# Mutating a nanobody against an EF-Tu-like domain

The starting design is a 115-residue nanobody with no reliably modelled position on its target, the translation elongation factor EFTu-like domain-containing protein of *Blastopirellula marina*. Nothing here is measured in the laboratory: every structure and outcome is computed.

Target sequence: MQFTVEEVFYIQPPVDRVVLVGTITNGTVRVGDKLVVHTSAGPVDVDVDNIESIQQGDLKQASKGQQVGLTLTGIRSDQPSKGDRVTPRGGA

Starting design: QVQLVESGGGLVQAGGSLRLSCAASGFTSLFYIGYWYRQAPGKEREWVAAILFGGRNTEYADSVKGRFTISRDNAKNTVYLQMNSLKPEDTAVYYCYVESRRNYWGQGTQVTVSA

Here is the predicted structure of the unmutated complex.
């Protein structure tokens, strides 16, 4: 699984959520997956809380070629940037 | 040019309903976060509701939970606020706000709820 970050969103308090919009470039991501965001300051361990597409709303999973928003826990909005790669935790 | 135009405001009696619309134009993507804010006379602007891109993840201020519903129609690029069981304290100018690469505000629509 590989996902490339296209936009970073921070949904202001009281919602207070980080959402990465991007495209799945390989494999499949599922809600609950444990991932790593490869930021310029180093890797950040994250968990996938939600996956959302424009056309279908909430998804349980997304696969190669789909553009989705990933709602993540474990990361601050100032850590990721456009172009960062997201991969499975543990190299899977 | 991105523009947000609110409509649907007006005068309504307490207990009544109104539906606000926020028509978005100039966006090339539907990946934006939609919000409603309101500002009563002499008060600071306060958050009312938010809706994510897919239209299913919503959040509400405690003061409006159960009475207001935010929604969006991505085919029309429009964000809505259905306001039911309106109270005089809901009287305010309601603003559409969109968070994307840049932040955009509408000009506002007046809602007045009479006792």
């Amino acid at each position: 699984m590989q996902f490339t970050v296209e936009e970073v969103f921070y949904i202001q308090p009281p919602v207070d959520r980080v959402v990465l919009v991007g495209t799945i470039t390989n494999g499949t991501v599922r809600v609950g997956d444990k991932l790593v965001v490869h930021t310029s300051a180093g890797p950040v361990d994250v968990d996938v809380d939600n996956i959302e597409s424009i056309q279908q709303g909430d998804l349980k999973q997304a696969s190669k070629g789909q553009q989705v928003g990933l709602t993540l826990t474990g990361i601050r909005s100032d850590q990721p940037s456009k172009g960062d790669r997201v991969t499975p935790r543990g190299g899977a | 040019q991105v523009q947000l135009v609110e409509s649907g405001g007006g005068l309504v009696q307490a207990g009544g309903s109104l539906r606000l619309s926020c028509a978005a134009s100039g966006f090339t993507s539907l990946f934006y976060i939609g919000y409603w804010y309101r500002q009563a006379p002499g008060k600071e602007r306060e958050w009312v509701a938010a809706i994510l891109f897919g239209g299913r993840n919503t959040e509400y201020a405690d003061s409006v939970k159960g009475r207001f519903t935010i929604s969006r129609d991505n085919a029309k690029n429009t964000v809505y606020l259905q306001m039911n069981s309106l109270k005089p304290e809901d009287t305010a100018v309601y603003y559409c706000y969109v968070e994307s690469r840049r932040n955009y505000w509408g000009q506002g629509t007046q809602v007045t709820v009479s006792a």

Residues are numbered sequentially along each chain, not by an antibody scheme. Each candidate is made from, and compared with, the best design so far.

## Leu52Asp

If Leu52Asp is made in the binder's CDR2, predicted binding goes down. Neither version docks convincingly, so contacts cannot explain the drop. Leucine stays.

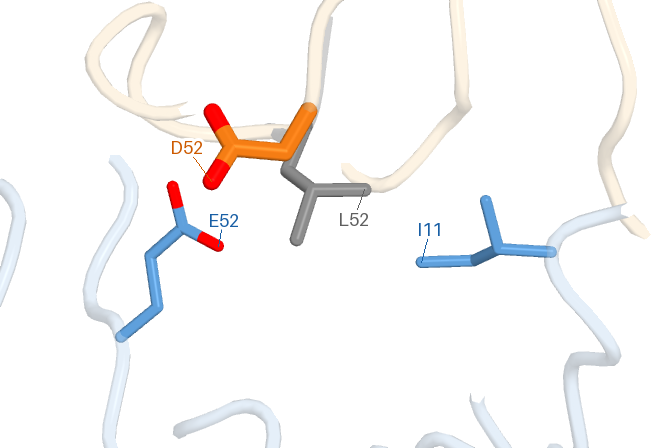
Leu52Asp near target Ile11 and Glu52, with the old side chain gray, the new one orange and target residues blue. Only one of the repeated predictions is pictured each time, with dashes for its possible hydrogen bonds; the text counts only contacts that most of the models share.

## Leu52Thr

In terms of predicted binding, Leu52Thr leaves the binder on par with the starting design. The smaller, polar threonine also yields no dependable pose and is not adopted.

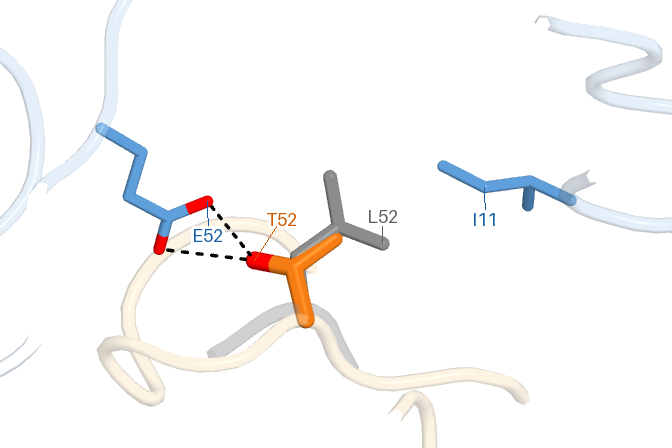
Leu52Thr with target Ile11 and Glu52.

## Leu30Gly + Phe31Trp + Glu99Tyr

Next comes Leu30Gly + Phe31Trp + Glu99Tyr, which is predicted to help binding. A defined pose emerges. In CDR1, Trp31 rests against target Val21, Ile54, Gln67, Val68 and Gly69 and hydrogen-bonds to Gln67, while Gly30 grazes target Ile54. In CDR3, Tyr99 lies against target Phe9.

Tryptophan's broad ring and NH donor plausibly suit this largely nonpolar patch with its neighbouring amide, though no mutation can be credited alone. All three are carried forward.

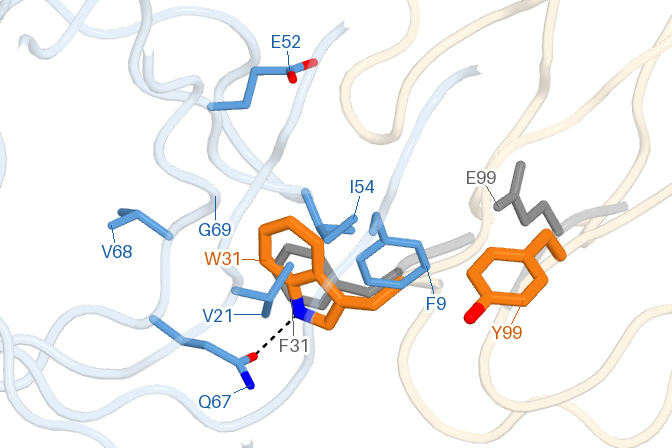
Phe31Trp and Glu99Tyr with target Phe9, Val21, Ile54 and Gln67.

## Ser29Gly + Leu52Pro + Glu59Gln

With Ser29Gly + Leu52Pro + Glu59Gln, predicted binding falls steeply, and the pose becomes uncertain. Beforehand, Ser29 in CDR1 has no lasting contact, Leu52 lies against target Ile11 and Glu52, and Glu59 in CDR2 touches target Val15 and forms a salt bridge with Arg17. Proline may distort the loop, and glutamine lacks the charge for that bridge. The candidate is discarded.

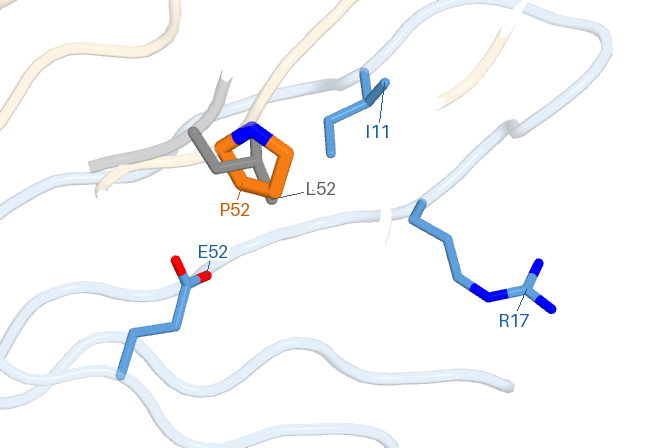
Leu52Pro with target Ile11, Arg17 and Glu52.

## Ile33Ser

For binding, Ile33Ser is expected to make the binder far inferior to the best design so far. Ile33 in CDR1 nestles against target Phe9 and Ile11, whereas the serine variant has no settled pose. A small hydroxyl side chain probably cannot cover these hydrophobic strand residues, so isoleucine stays.

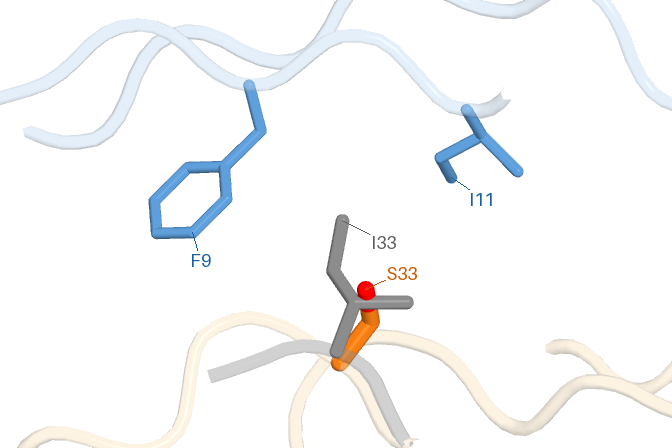
Ile33Ser, laid onto the earlier design's pose, with target Phe9 and Ile11.

## Glu59Lys

The mutation Glu59Lys is predicted to hurt binding. Lysine puts a positive charge where glutamate pairs with target Arg17 and touches Val15, and the binder no longer docks reliably. Exchanging attraction for repulsion is the likely cause. Glutamate is retained.

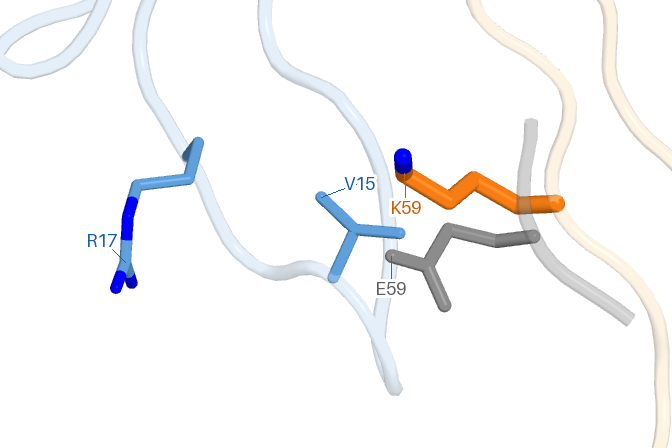
Glu59Lys with target Val15 and Arg17.

## Ser29Gly + Tyr32Phe + Tyr99Ser

If Ser29Gly + Tyr32Phe + Tyr99Ser is introduced, predicted binding stays about level. Gly29 now brushes target Ile54, and CDR1 position 32 skims target Phe9 with either ring. Ser99 gives up most of tyrosine's contact with that phenylalanine.

Elsewhere, binder Tyr35 settles against target Gln12 and hydrogen-bonds to its backbone, and binder Arg101 gains a salt bridge with target Glu7. Gains and losses may cancel. The mutations are not kept.

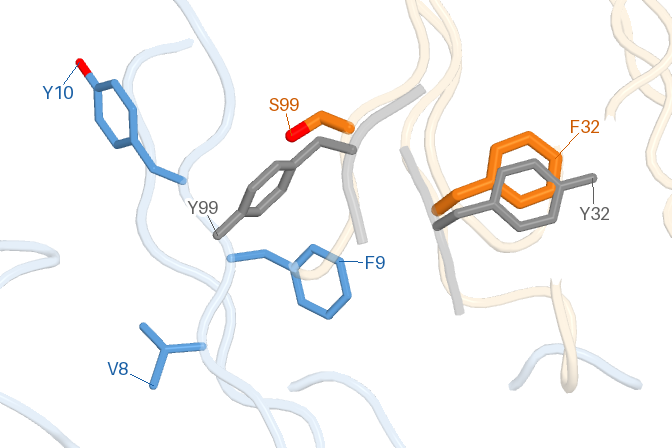
Tyr99Ser and Tyr32Phe with target Val8, Phe9 and Tyr10.

## Tyr35Phe + Tyr99Gln

In modelled binding, Tyr35Phe + Tyr99Gln makes the binder superior to the best design so far. Tyr35 in CDR1 only skims target Tyr10, Ile11 and Gln12, whereas Phe35 sits firmly against Ile11. Gln99 trades tyrosine's contact with target Phe9 for a hydrogen bond to the Tyr10 backbone, and binder Arg101 pairs with target Glu7.

Losing the hydroxyl may let the ring settle on a nonpolar neighbour, while glutamine's amide suits exposed strand backbone. Their separate contributions are unknown, and both are carried forward.

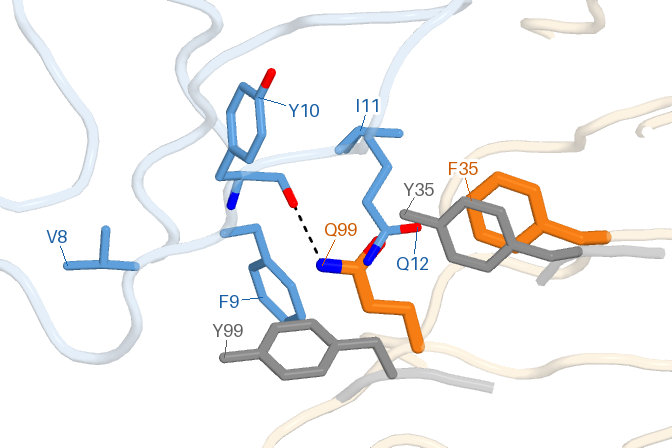
Tyr99Gln and Tyr35Phe with target Phe9, Tyr10, Ile11 and Gln12.

## Phe53Ile + Arg101Ser

Turning to Phe53Ile + Arg101Ser, the prediction is a large loss of binding. No trustworthy pose remains. Phe53 in CDR2 covers target Phe9, Val19 and Glu52, and Arg101 in CDR3 lies along target Glu7 in a salt bridge. The candidate removes both a flat aromatic surface and a complementary charge, and either could matter. It is set aside.

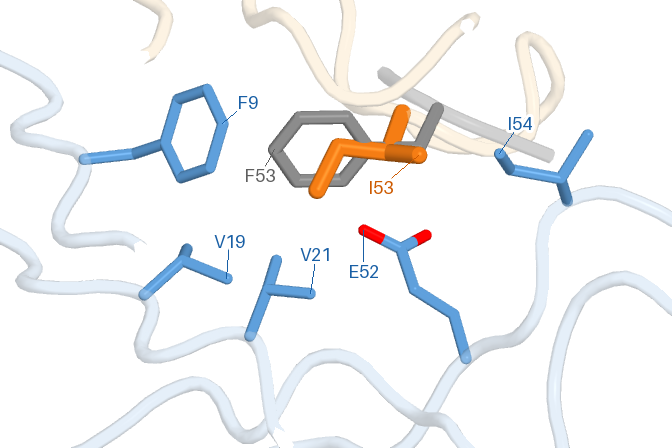
Phe53Ile with target Phe9, Val19, Val21, Glu52 and Ile54.

## Trp31Gln + Phe53Ile

When Trp31Gln + Phe53Ile is made, predicted binding drops sharply, again without a defined pose. Glutamine can donate a hydrogen bond but probably cannot replace tryptophan's spread across target Val21, Ile54 and Gln67 to Gly69. The binder's Phe53 ring is lost too, so the effects cannot be separated. Both aromatics stay.

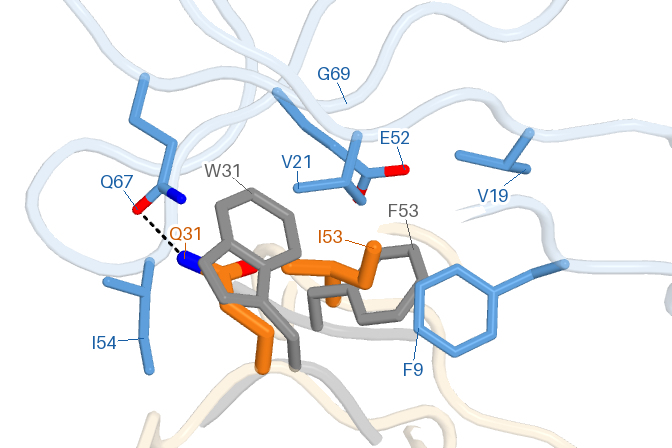
Trp31Gln and Phe53Ile with target Phe9, Val19, Val21, Ile54 and Gln67.

## Gly30Leu

As far as predicted binding goes, Gly30Leu makes the binder far superior to the best design so far. Glycine only grazes target Ile54, while the restored leucine presses against it. Other contacts appear as well: binder Trp47 with target Val15, binder Phe53 with target Val21, and binder Gln99 with target Phe9.

A hydrophobic partner for target Ile54 seems to seat the whole interface better, suggesting that the earlier triple mutation helped despite its glycine. Leucine is carried forward.

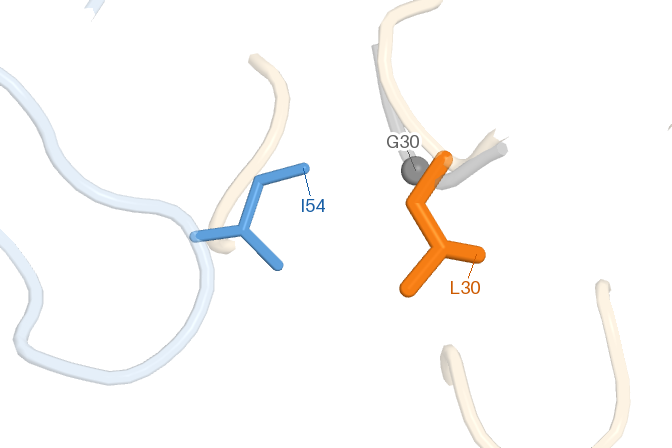
Gly30Leu with target Ile54.

## Trp31Met + Ile33Phe + Leu52Pro

The combination Trp31Met + Ile33Phe + Leu52Pro is predicted to hurt binding badly. Its pose is unresolved. Methionine lacks tryptophan's breadth and its hydrogen bond to target Gln67, and phenylalanine may crowd the space beside target Phe9 and Ile11. Proline replaces a leucine that now only brushes target Ile11, Val19 and Glu52. Hydrophobicity alone appears insufficient, and the candidate is dropped.

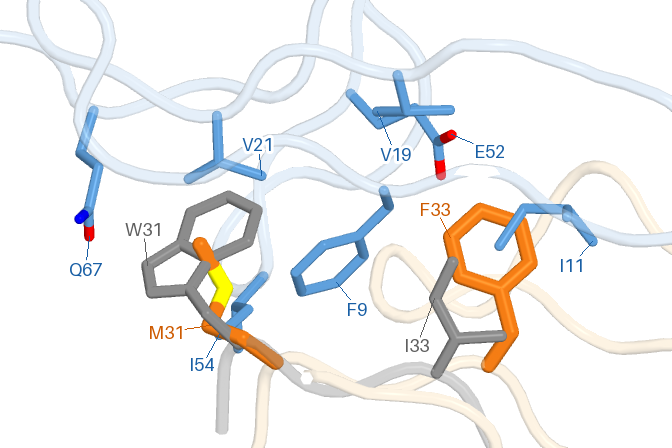
Trp31Met and Ile33Phe with target Phe9, Ile11, Val21, Ile54 and Gln67.

## Gly55Tyr + Gln99Phe + Arg101Asn

If the binder takes Gly55Tyr + Gln99Phe + Arg101Asn, predicted binding goes far down. In CDR2, a glycine grazing target Glu52 becomes a tyrosine resting on target Gly57. Phe99 keeps the contact with target Phe9 but loses the bond to the Tyr10 backbone. Asn101 hardly reaches target Glu7, giving up the salt bridge, though it also removes a like charge near target Lys82.

Hydrogen bonds from binder Tyr37 to target Gln12 and binder Asn57 to target Asp58 vanish, as does binder Arg56's contact with target Gly57. The added rings apparently cannot offset these losses, and nothing is kept.

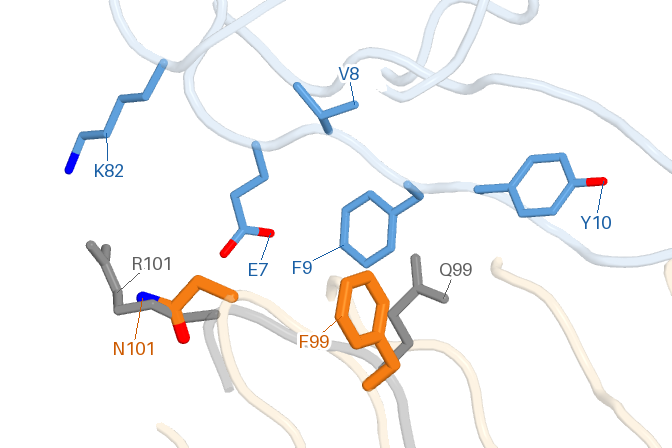
Gln99Phe and Arg101Asn with target Glu7, Phe9, Tyr10 and Lys82.

## Phe35Ile + Glu59Met

In terms of expected binding, Phe35Ile + Glu59Met leaves the binder far inferior to the best design so far. Ile35 loses phenylalanine's contact with target Ile11, perhaps for lack of reach. Met59 still touches target Val15 but cannot form the bridge with Arg17.

Binder Trp31 and Leu52 gain contacts with target Phe9 and Glu52 respectively, while binder Ile33 leaves target Phe9 and binder Phe53 leaves target Val21 and Glu52. Neither mutation is adopted.

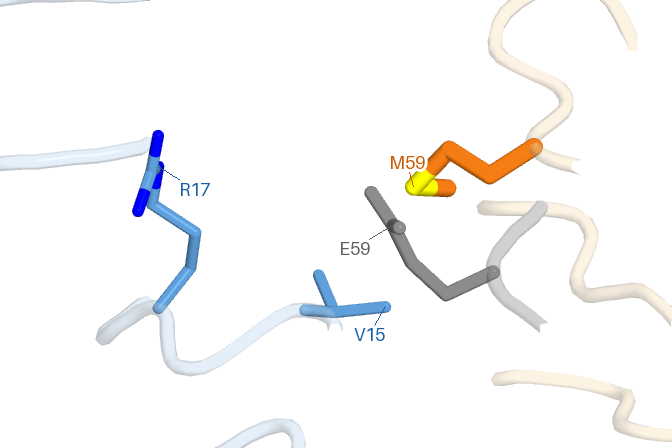
Glu59Met with target Val15 and Arg17.

## Leu52Asn

Consider Leu52Asn, which is predicted to weaken binding greatly. Asparagine turns leucine's light contacts into close contact and a hydrogen bond with target Glu52. However, binder Ile33, Trp47 and Phe53 lose their hold on target Phe9, Val15 and Ile54 respectively. The new bond may come at the cost of shifting the binder off its hydrophobic contacts. Leucine stays.

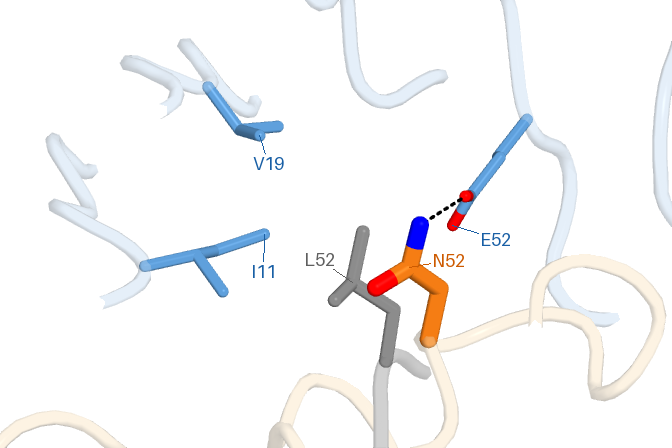
Leu52Asn with target Ile11, Val19 and Glu52.

## Arg56Met + Arg101Tyr

With Arg56Met + Arg101Tyr in place, predicted binding declines steeply. Met56 in CDR2 rests on target Gly57 as arginine does, but Tyr101 has only a glancing contact with target Glu7. The lost salt bridge is the visible suspect, although removing the charge at binder position 56 could contribute. Both arginines stay.

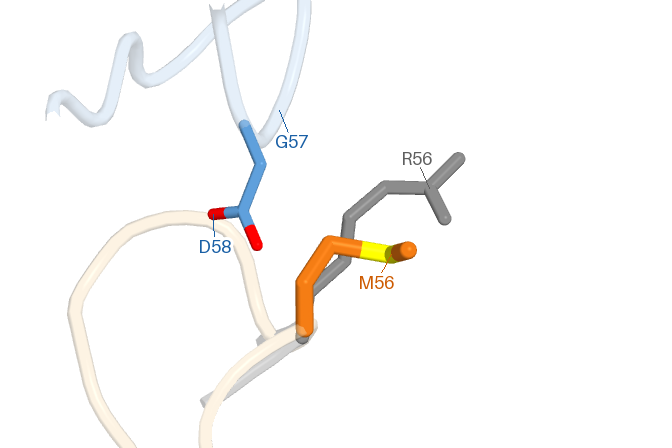
Arg56Met with target Gly57 and Asp58.

## The resulting design

The overall best is the Gly30Leu candidate, which differs from the start by Phe31Trp + Tyr35Phe + Glu99Gln. It is predicted to bind far better than the starting design, with moderate confidence in the modelled interface.

Final sequence: QVQLVESGGGLVQAGGSLRLSCAASGFTSLWYIGFWYRQAPGKEREWVAAILFGGRNTEYADSVKGRFTISRDNAKNTVYLQMNSLKPEDTAVYYCYVQSRRNYWGQGTQVTVSA

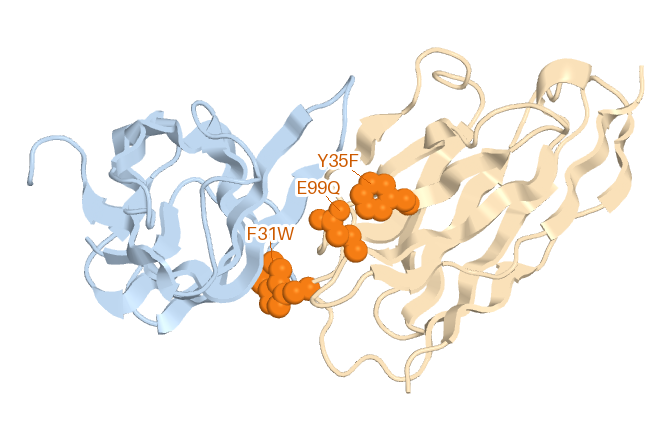
The final complex, with the target pale blue, the binder pale orange and side chains that differ from the start as orange spheres.

## What the target wants from a binder

The predictions favor close hydrophobic coverage of target Phe9, Ile11, Val19, Val21 and Ile54. On the binder, this means leucine at 30, a large aromatic such as tryptophan at 31, a branched aliphatic at 33, and phenylalanine at 35 and 53. Single mutations support Leu30 and Ile33, whereas the evidence for the aromatics comes from combinations. Framework Trp47 extends the coverage to target Pro14 and Val15.

Around this core, the predictions favor an acid at binder position 59 facing target Arg17, arginine at 101 facing target Glu7, and an amide at 99 reaching the target's Tyr10 backbone. Further hydrogen bonds join binder Tyr37 to target Gln12, and binder Asn57 to target Glu52 and Asp58.

They disfavor shrinking the hydrophobic side chains at 30 and 33, reversing the charge at 59, and combinations that remove either salt bridge. At binder position 52, no replacement improves on leucine, and asparagine shows that an extra hydrogen bond can accompany much weaker predicted binding when the surrounding hydrophobic contacts are lost.